The target was a hypervirulence associated protein TUDOR domain-containing protein from Bdellovibrionales.

Target sequence: MKPFKVHDKVQWQWLGRAIVGTVEEVYLESVTRIIKGKSITRHGSPEKPAYLVKSEAGNEALKLHTELQPHKKSKSPFKIFSDE

Starting antibody Fv: VH: QVQLVQSGAEVKKPGSSVKVSCKASGYRATYYQLHWVRQAPGQGLEWMGWILMYLDQPQYNEKFKGRVTITADKSTSTAYMELSSLRSEDTAVYYCARRLNTFDYWGQGTTVTVSS VL: DIQMTQSPSSLSASVGDRVTITCKASQNIYIQLAWYQQKPGKAPKSLISSASTLQSGVPSRFSGSGSGTDFTLTISSLQPEDFATYFCQQYYSTSLTFGQGTKVEIK

Folding the sequences together gives this model.
Amino acid sequence: MKPFKVHDKVQWQWLGRAIVGTVEEVYLESVTRIIKGKSITRHGSPEKPAYLVKSEAGNEALKLHTELQPHKKSKSPFKIFSDE
Amino acid sequence: QVQLVQSGAEVKKPGSSVKVSCKASGYRATYYQLHWVRQAPGQGLEWMGWILMYLDQPQYNEKFKGRVTITADKSTSTAYMELSSLRSEDTAVYYCARRLNTFDYWGQGTTVTVSS
Amino acid sequence: DIQMTQSPSSLSASVGDRVTITCKASQNIYIQLAWYQQKPGKAPKSLISSASTLQSGVPSRFSGSGSGTDFTLTISSLQPEDFATYFCQQYYSTSLTFGQGTKVEIK
């Protein structure tokens, strides 16, 4: 398993919706953060890191690696070599 | 016992670079953020950036981005901070510190003096 | 960045005095605040985390209080070894910032 790095684009599920955001911090140990006034704890490890993530709307969450997926925004292929 | 041991004092000319080392021991150093904080004479503390050695990915205070480079050698549990294009206002004591929520262990500090 | 403003910038007090140092954050940091002690020529030493949690080995005469934007470090009975500069630091933001410091001088 390959840990995410700070600035990686990621997505996660919240209330059945995909939320897109970025990794702000990485924790390889147990971490507690205050998020919207609530104390949130995640037990990170090198095998299953914890992440502080920030949505495009600016909302923070504390997630384990298994709760995140890579997100690739979009690409426009450069067509010079796309032949066929 | 947790220890952070830094390289010795440096005297540098303006425009040059300095590279300070910080060797960590007594804990799983690659798993914890190692931060760099400096203190100009008679002044407060200024956070510069950090590295998580396990990922070999530093992060920087935007103020220093472009002049500071933070690296590490995981095999020796040693972090390095290099500051380029030195000016007189870069004269300071440079500390490395382990973060566990707060900065719970600090290196002894490395005095860098920039003078003509 | 979150600005941390300490007051006073310096004070003089006698052994046995109660000393109070304040720290104000420019925005709500909840309880994500630490206090450090720094003696001349030495690295800072962690005293308090989470606004009020005393670090291991720190004498019980030190205490911290506050939440939100207003925080206080108190030394209940000043001792000669408490001559130092004290800093607050917020760690609510990923961009970490320190107060300017308060120098405590023993008369």

The site lay along the target's strands and loop from Glu25 to Ile34, with a neighbouring patch around Val6. The heavy chain (HC) covered target Val6, Val26, Leu28 and Glu29, while the light chain (LC) reached target Arg33, Ile34 and Gly37. Numbering is sequential along each chain, not by an antibody scheme. All structures and outcomes here were computed, and none was measured.

## Step 1: LC Y30N

LC Tyr30, in CDR-L1, lay against target Ile34 and Gly37. According to the structural model, Y30N decreased binding. Asn30 kept Ile34 but no longer reached Gly37, suggesting that the ring gave useful coverage in this pose. The starting design remained the incumbent.

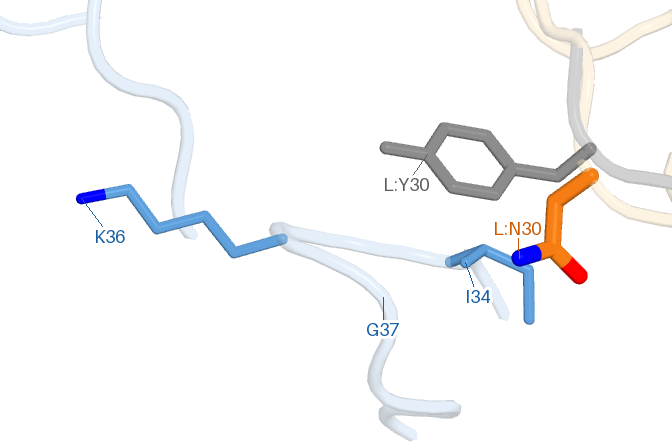
LC Y30N near target Ile34, Lys36 and Gly37, with the old side chain gray, the new one orange and target residues blue. In every panel, a dashed line is a polar contact in that particular model; the text follows the consensus of the predictions, so the two can differ.

## Step 2: LC Y92D/T94Y

In CDR-L3, the LC Tyr92 backbone hydrogen-bonded to target Arg33, and LC Thr94 touched target Glu25. Y92D/T94Y was expected to weaken binding greatly and was dropped. The variant could not be placed reliably, so no contacts explained the loss.

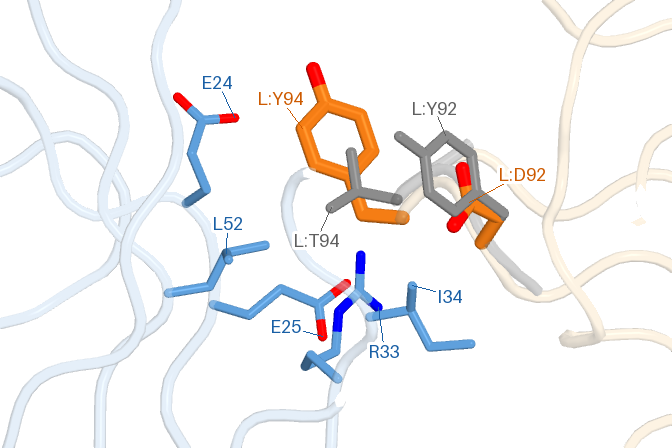
LC Y92D/T94Y laid onto the earlier pose, near target Glu24, Glu25, Arg33 and Ile34.

## Step 3: HC T30M / LC Q32W

HC Thr30 (CDR-H1) grazed target Leu28, and LC Gln32 (CDR-L1) rested on target Ile34. For this variant, predicted binding was far weaker than the incumbent's, and it was discarded. No dependable pose emerged. Tryptophan may have crowded the interface, but neither mutation was tested alone.

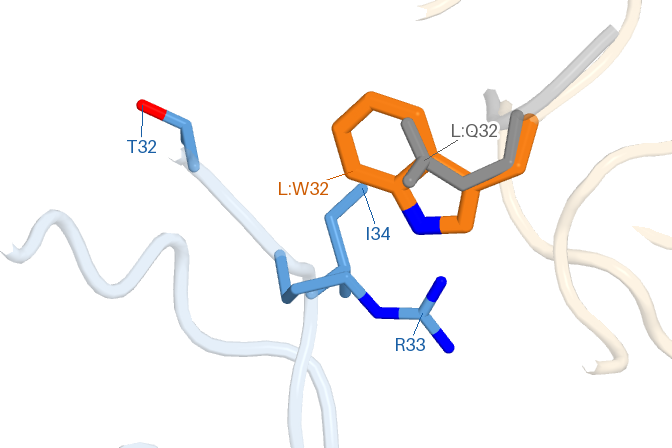
LC Q32W laid onto the earlier pose, beside target Thr32, Arg33 and Ile34.

## Step 4: LC Y30R

LC Tyr30 still covered target Ile34 and Gly37. Once Y30R was introduced, the modelled interaction weakened sharply, so tyrosine stayed. The variant's placement was uncertain, leaving repulsion from nearby target Lys36 as only a possible cause.

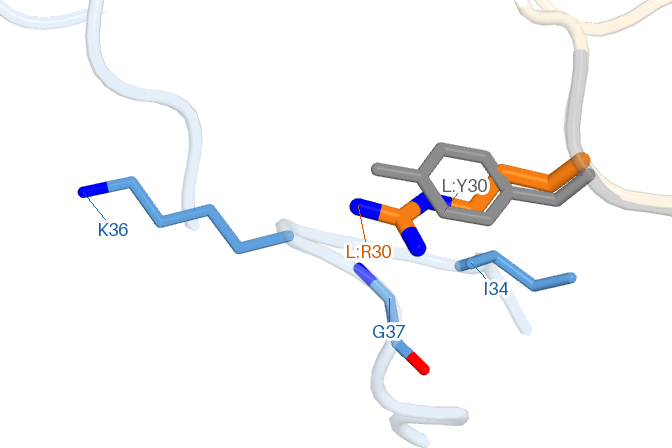
LC Y30R laid onto the earlier pose, near target Ile34, Lys36 and Gly37.

## Step 5: HC Y31R/L100H

HC Tyr31 (CDR-H1) sat against target Leu28 and Pro46, while HC Leu100 (CDR-H3) only brushed target Glu29. Y31R/L100H yielded a tighter predicted binder, which became the incumbent.

Arg31 preserved the tyrosine's packing, and His100 hydrogen-bonded to target Glu29 and the Ser30 backbone. Further hydrogen bonds joined HC Gln33 to target Glu25 and HC Asn101 to the target Thr32 backbone, and LC Gln32 met target Arg33. Histidine plausibly suited this polar stretch better than leucine, although the gain belonged to the pair.

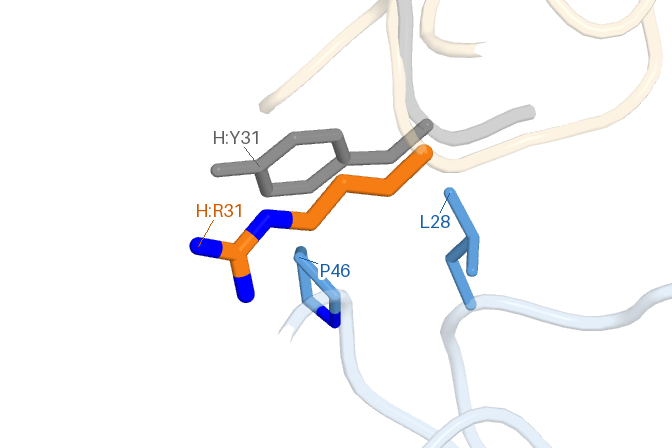
HC Y31R beside target Leu28 and Pro46.

## Step 6: LC I31L

LC Ile31, in CDR-L1, leaned on target Ile34. According to the model, I31L decreased binding, and it was set aside. Leu31 held no steady contact, and LC Gln32 lost its packing against target Arg33. Isoleucine's branching apparently fitted this pose better.

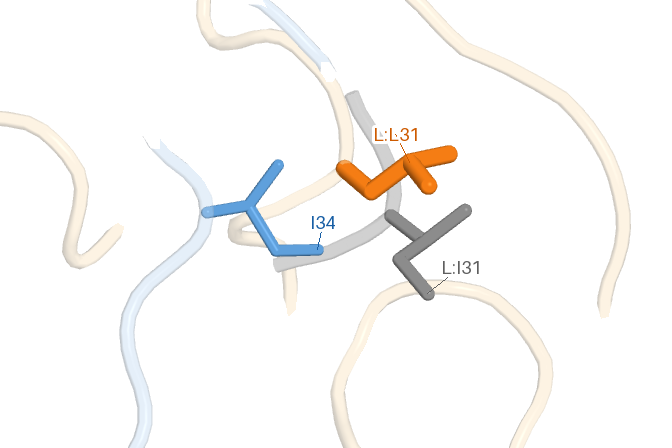
LC I31L near target Ile34.

## Step 7: LC Q32L

LC Gln32 packed against target Arg33 and Ile34 and hydrogen-bonded to the Ile34 backbone. Q32L was expected to weaken binding, so the incumbent stood. Leu32 kept only the Ile34 packing. The LC Tyr91 backbone gained a hydrogen bond to target Arg33, but this seemingly did not make up for losing glutamine's amide.

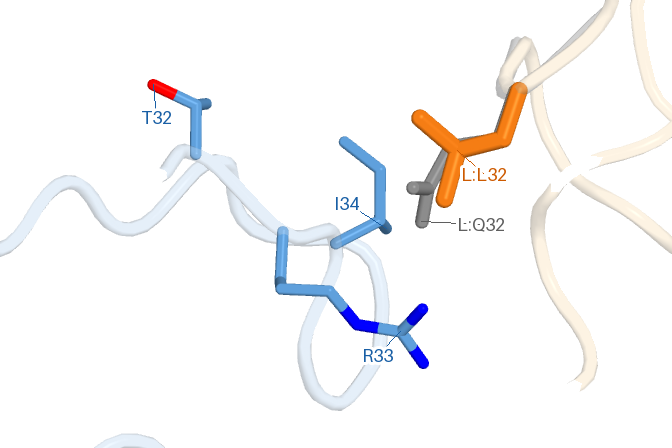
LC Q32L beside target Thr32, Arg33 and Ile34.

## Step 8: HC N101P / LC Y30N

HC Asn101 (CDR-H3) hydrogen-bonded to the target Thr32 backbone, and LC Tyr30 touched target Ile34 and Gly37. For this variant, predicted binding was stronger than the incumbent's, and both mutations were kept.

The pose shifted. Pro101 settled against target Tyr27 and Arg33, while Asn30 skimmed target Gly58 and Glu60. HC Arg28 and Arg31 formed salt bridges with target Glu29, though HC Leu55 lost target Val26 and HC Gln57 lost target Val6. Since Y30N alone had fared worse on the starting design, proline may have driven the change by constraining CDR-H3, but it was not tested separately.

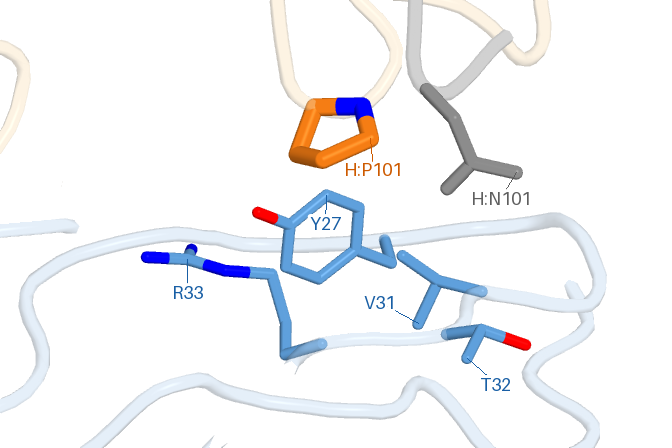
HC N101P among target Tyr27, Val31, Thr32 and Arg33.

## Step 9: LC I31L

In the shifted pose, LC Ile31 still rested on target Ile34. Once I31L was introduced, the modelled interaction strengthened, giving a new incumbent. Leu31 made only glancing contact with target Ile34 and Gly37, which did not explain the gain. The reversal from step 6 suggested that the preferred shape depended on the pose.

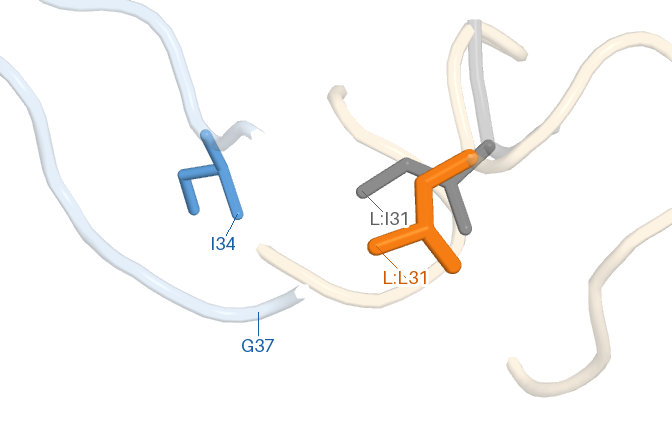
LC I31L near target Ile34 and Gly37.

## Step 10: HC R31L

HC Arg31 lay across target Leu28, Glu29 and Pro46, forming a salt bridge with Glu29. R31L yielded a looser predicted binder and was rejected. Leu31 retained Leu28 and Pro46 but lost Glu29, as did HC Arg28. HC His100 traded its packing on target Tyr27 and Glu29 for a hydrogen bond to Glu29. Hydrophobic contact alone appeared insufficient at HC position 31.

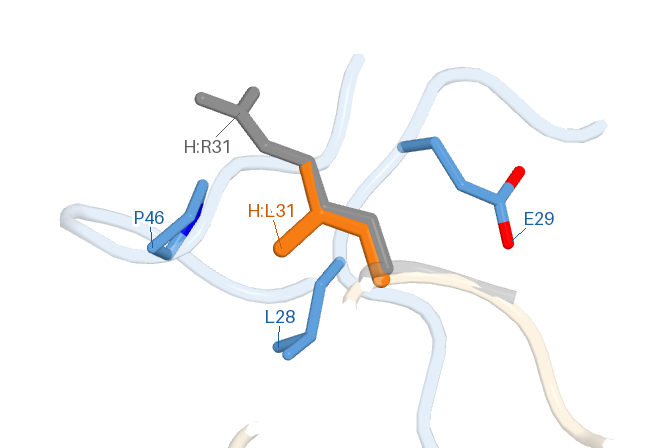
HC R31L beside target Leu28, Glu29 and Pro46.

## Step 11: HC Y54V/R99H

HC Tyr54 (CDR-H2) covered target Leu28 and Pro46. HC Arg99 (CDR-H3) formed a salt bridge with target Glu25, close to the like-charged target Arg33. According to the model, Y54V/R99H decreased binding, and the incumbent stood.

Val54 reached only Leu28, and His99 had no steady partner. The lost ring, the lost salt bridge or both probably outweighed new contacts from HC Gln33 to target Glu25 and from HC Pro101 to target Val31.

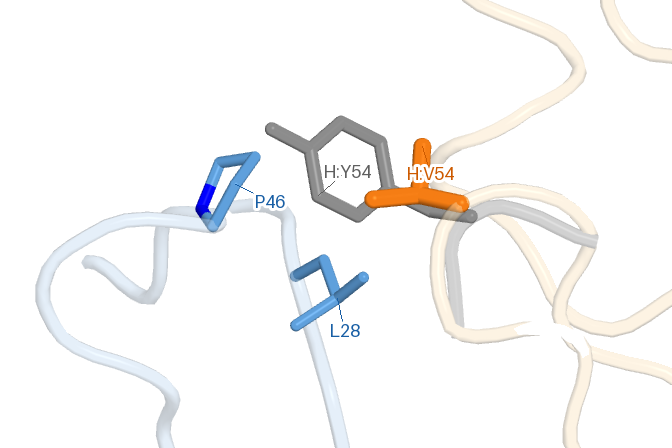
HC Y54V near target Leu28 and Pro46.

## Step 12: HC L34M/P58T/T102I

HC Leu34 (CDR-H1), Pro58 (CDR-H2) and Thr102 (CDR-H3) made no sustained target contact. L34M/P58T/T102I was expected to improve binding and was carried forward.

The new residues also stayed off the target. However, HC Leu55 regained target Val26, and HC Gln57 again packed against target Val6 and hydrogen-bonded to its backbone, while HC Gln33 lost a bond to the Val26 backbone. An indirect adjustment of CDR-H2 seemed plausible, with no single mutation identifiable as the cause.

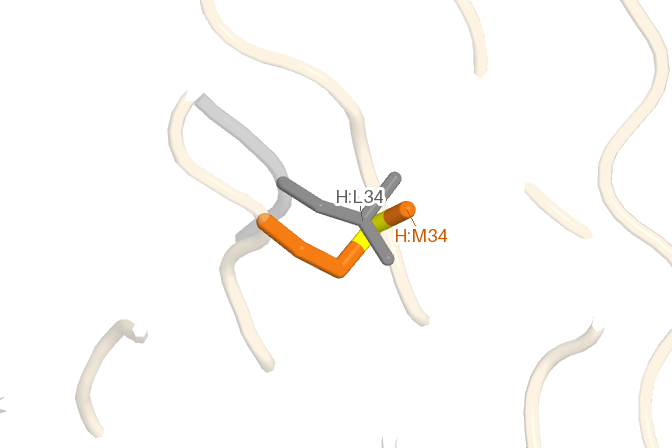
HC L34M, with no target residue close enough to be drawn.

## Step 13: HC R28N/R31N

In CDR-H1, HC Arg28 and Arg31 formed salt bridges with target Glu29, and Arg31 also touched target Leu28 and Pro46. For R28N/R31N, predicted binding was on par with the incumbent's, so the arginines stayed. Asn28 disengaged, but Asn31 packed against Leu28 and Glu29 and hydrogen-bonded to Glu29. Read alongside step 10, this suggested that a neutral donor could stand in for the charges.

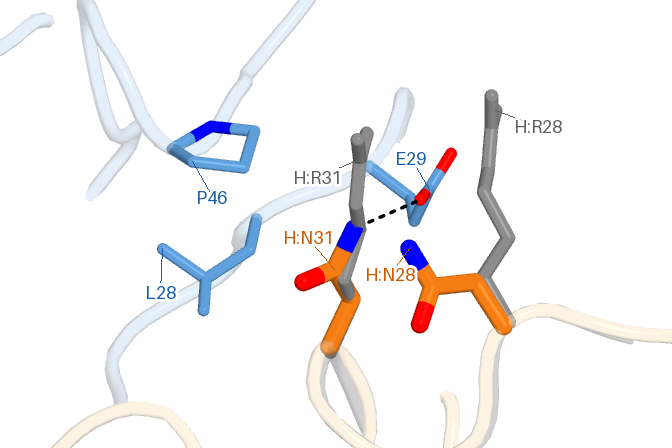
HC R28N/R31N near target Leu28, Glu29 and Pro46.

## Step 14: HC Y54S/P101K

HC Tyr54 rested on target Leu28 and Pro46, and HC Pro101 on target Tyr27 and Arg33. Once Y54S/P101K was introduced, the modelled interaction weakened drastically, and the pair was dropped. Without a trustworthy pose, the causes remained conjecture: serine offered little packing surface, and lysine might have repelled Arg33.

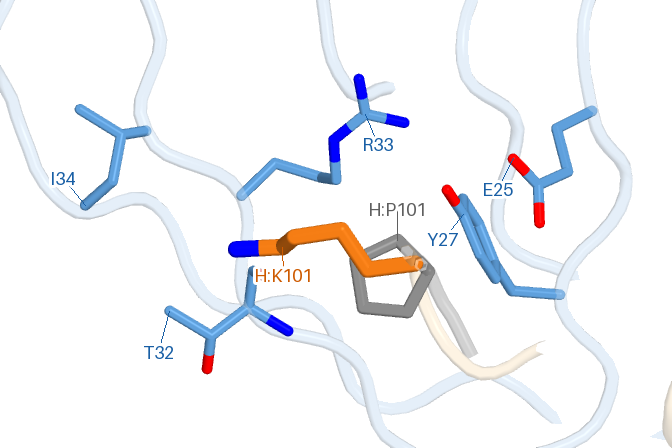
HC P101K laid onto the earlier pose, near target Glu25, Tyr27 and Arg33.

## Step 15: LC L31Y/S50R

LC Leu31 grazed target Ile34 and Gly37, and LC Ser50 (CDR-L2) sat against Ile34. L31Y/S50R yielded a much looser predicted binder and was discarded. Both new residues touched Ile34, but HC His100 and Pro101 lost target Tyr27, and LC Gln32 lost its packing on target Glu60. The added bulk may have pushed the antibody out of position.

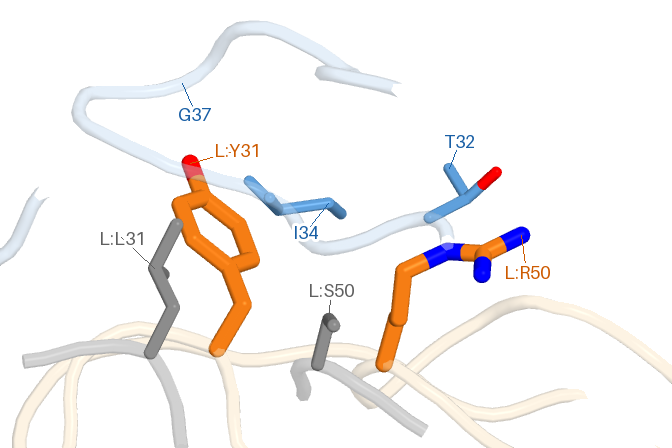
LC L31Y/S50R beside target Thr32, Ile34 and Gly37.

## Step 16: HC Q33H/P101N / LC Y92L

HC Gln33 (CDR-H1) brushed target Val6 and Glu25, and HC Pro101 met target Tyr27 and Arg33. LC Tyr92 lay against target Lys54 and Glu60, hydrogen-bonding to Lys54 through its backbone and to the target Gly58 backbone through its hydroxyl. According to the model, these mutations greatly decreased binding, and none was kept.

His33 hydrogen-bonded to the target Val26 backbone and Asn101 to Arg33, but Leu92 retained only Glu60. Neither HC His100 nor Asn101 packed against Tyr27. The new hydrogen bonds apparently could not offset losses across both chains.

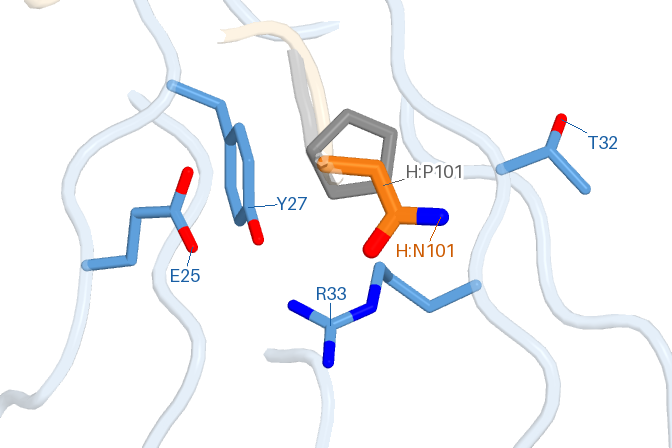
HC P101N among target Glu25, Tyr27, Thr32 and Arg33.

## Step 17: HC R99I / LC Y92W

HC Arg99 held its salt bridge to target Glu25, and LC Tyr92 engaged target Lys54, Gly58 and Glu60. This pair of mutations was expected to weaken binding severely and was rejected.

Ile99 scarcely reached Glu25, while Trp92 kept Lys54 and Glu60 but lost the Gly58 hydrogen bond. CDR-H2 also slipped from target Val6 and Val26 contacts made by HC Gln57 and Leu55. As in step 11, losing the salt bridge was a plausible contributor, though it was never isolated.

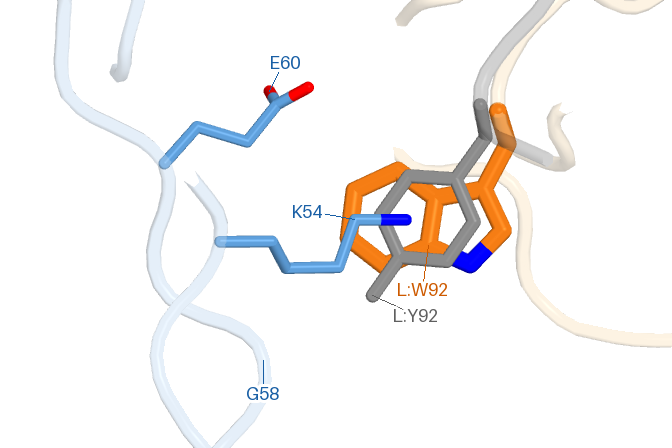
LC Y92W beside target Lys54, Gly58 and Glu60.

## Final design

The best design was the incumbent from step 12, carrying HC Y31R/L34M/P58T/L100H/N101P/T102I and LC Y30N/I31L. It was predicted to bind far better than the start, with a confidently modelled interface.

Final sequence: VH: QVQLVQSGAEVKKPGSSVKVSCKASGYRATRYQMHWVRQAPGQGLEWMGWILMYLDQTQYNEKFKGRVTITADKSTSTAYMELSSLRSEDTAVYYCARRHPIFDYWGQGTTVTVSS VL: DIQMTQSPSSLSASVGDRVTITCKASQNINLQLAWYQQKPGKAPKSLISSASTLQSGVPSRFSGSGSGTDFTLTISSLQPEDFATYFCQQYYSTSLTFGQGTKVEIK

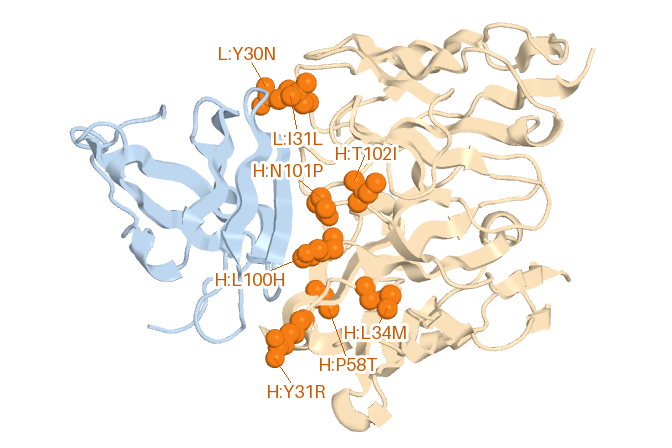
The final complex, with the target pale blue, the binder pale orange and side chains that differ from the start as orange spheres.

## What the target wanted

On the heavy chain, the predictions favored a polar partner for target Glu29 at position 31, where arginine and asparagine both served. In CDR-H3 they favored Arg99 opposite target Glu25, His100 bonded to the target Ser30 backbone, and compact Pro101 against target Tyr27 and Arg33. Aromatic and aliphatic HC Trp50, Leu52, Tyr54 and Leu55 covered the target's hydrophobic Val6, Val26, Leu28 and Pro46.

On the light chain, they favored hydrogen-bonding side chains: Asn30 and Tyr92 near target Gly58 and Glu60, and Gln32 linking target Arg33, Ile34 and Glu60. Asn30 and Leu31 belonged to better designs only in the shifted pose.

The predictions disfavored leucine at HC 31, hydrophobic replacements for LC Gln32 and, in the starting pose, arginine at LC 30. Designs also fared worse when they enlarged LC 31 and 50 together, shrank HC Tyr54, or replaced HC Arg99, HC Pro101 or LC Tyr92, although each of those lessons rested on combined mutations.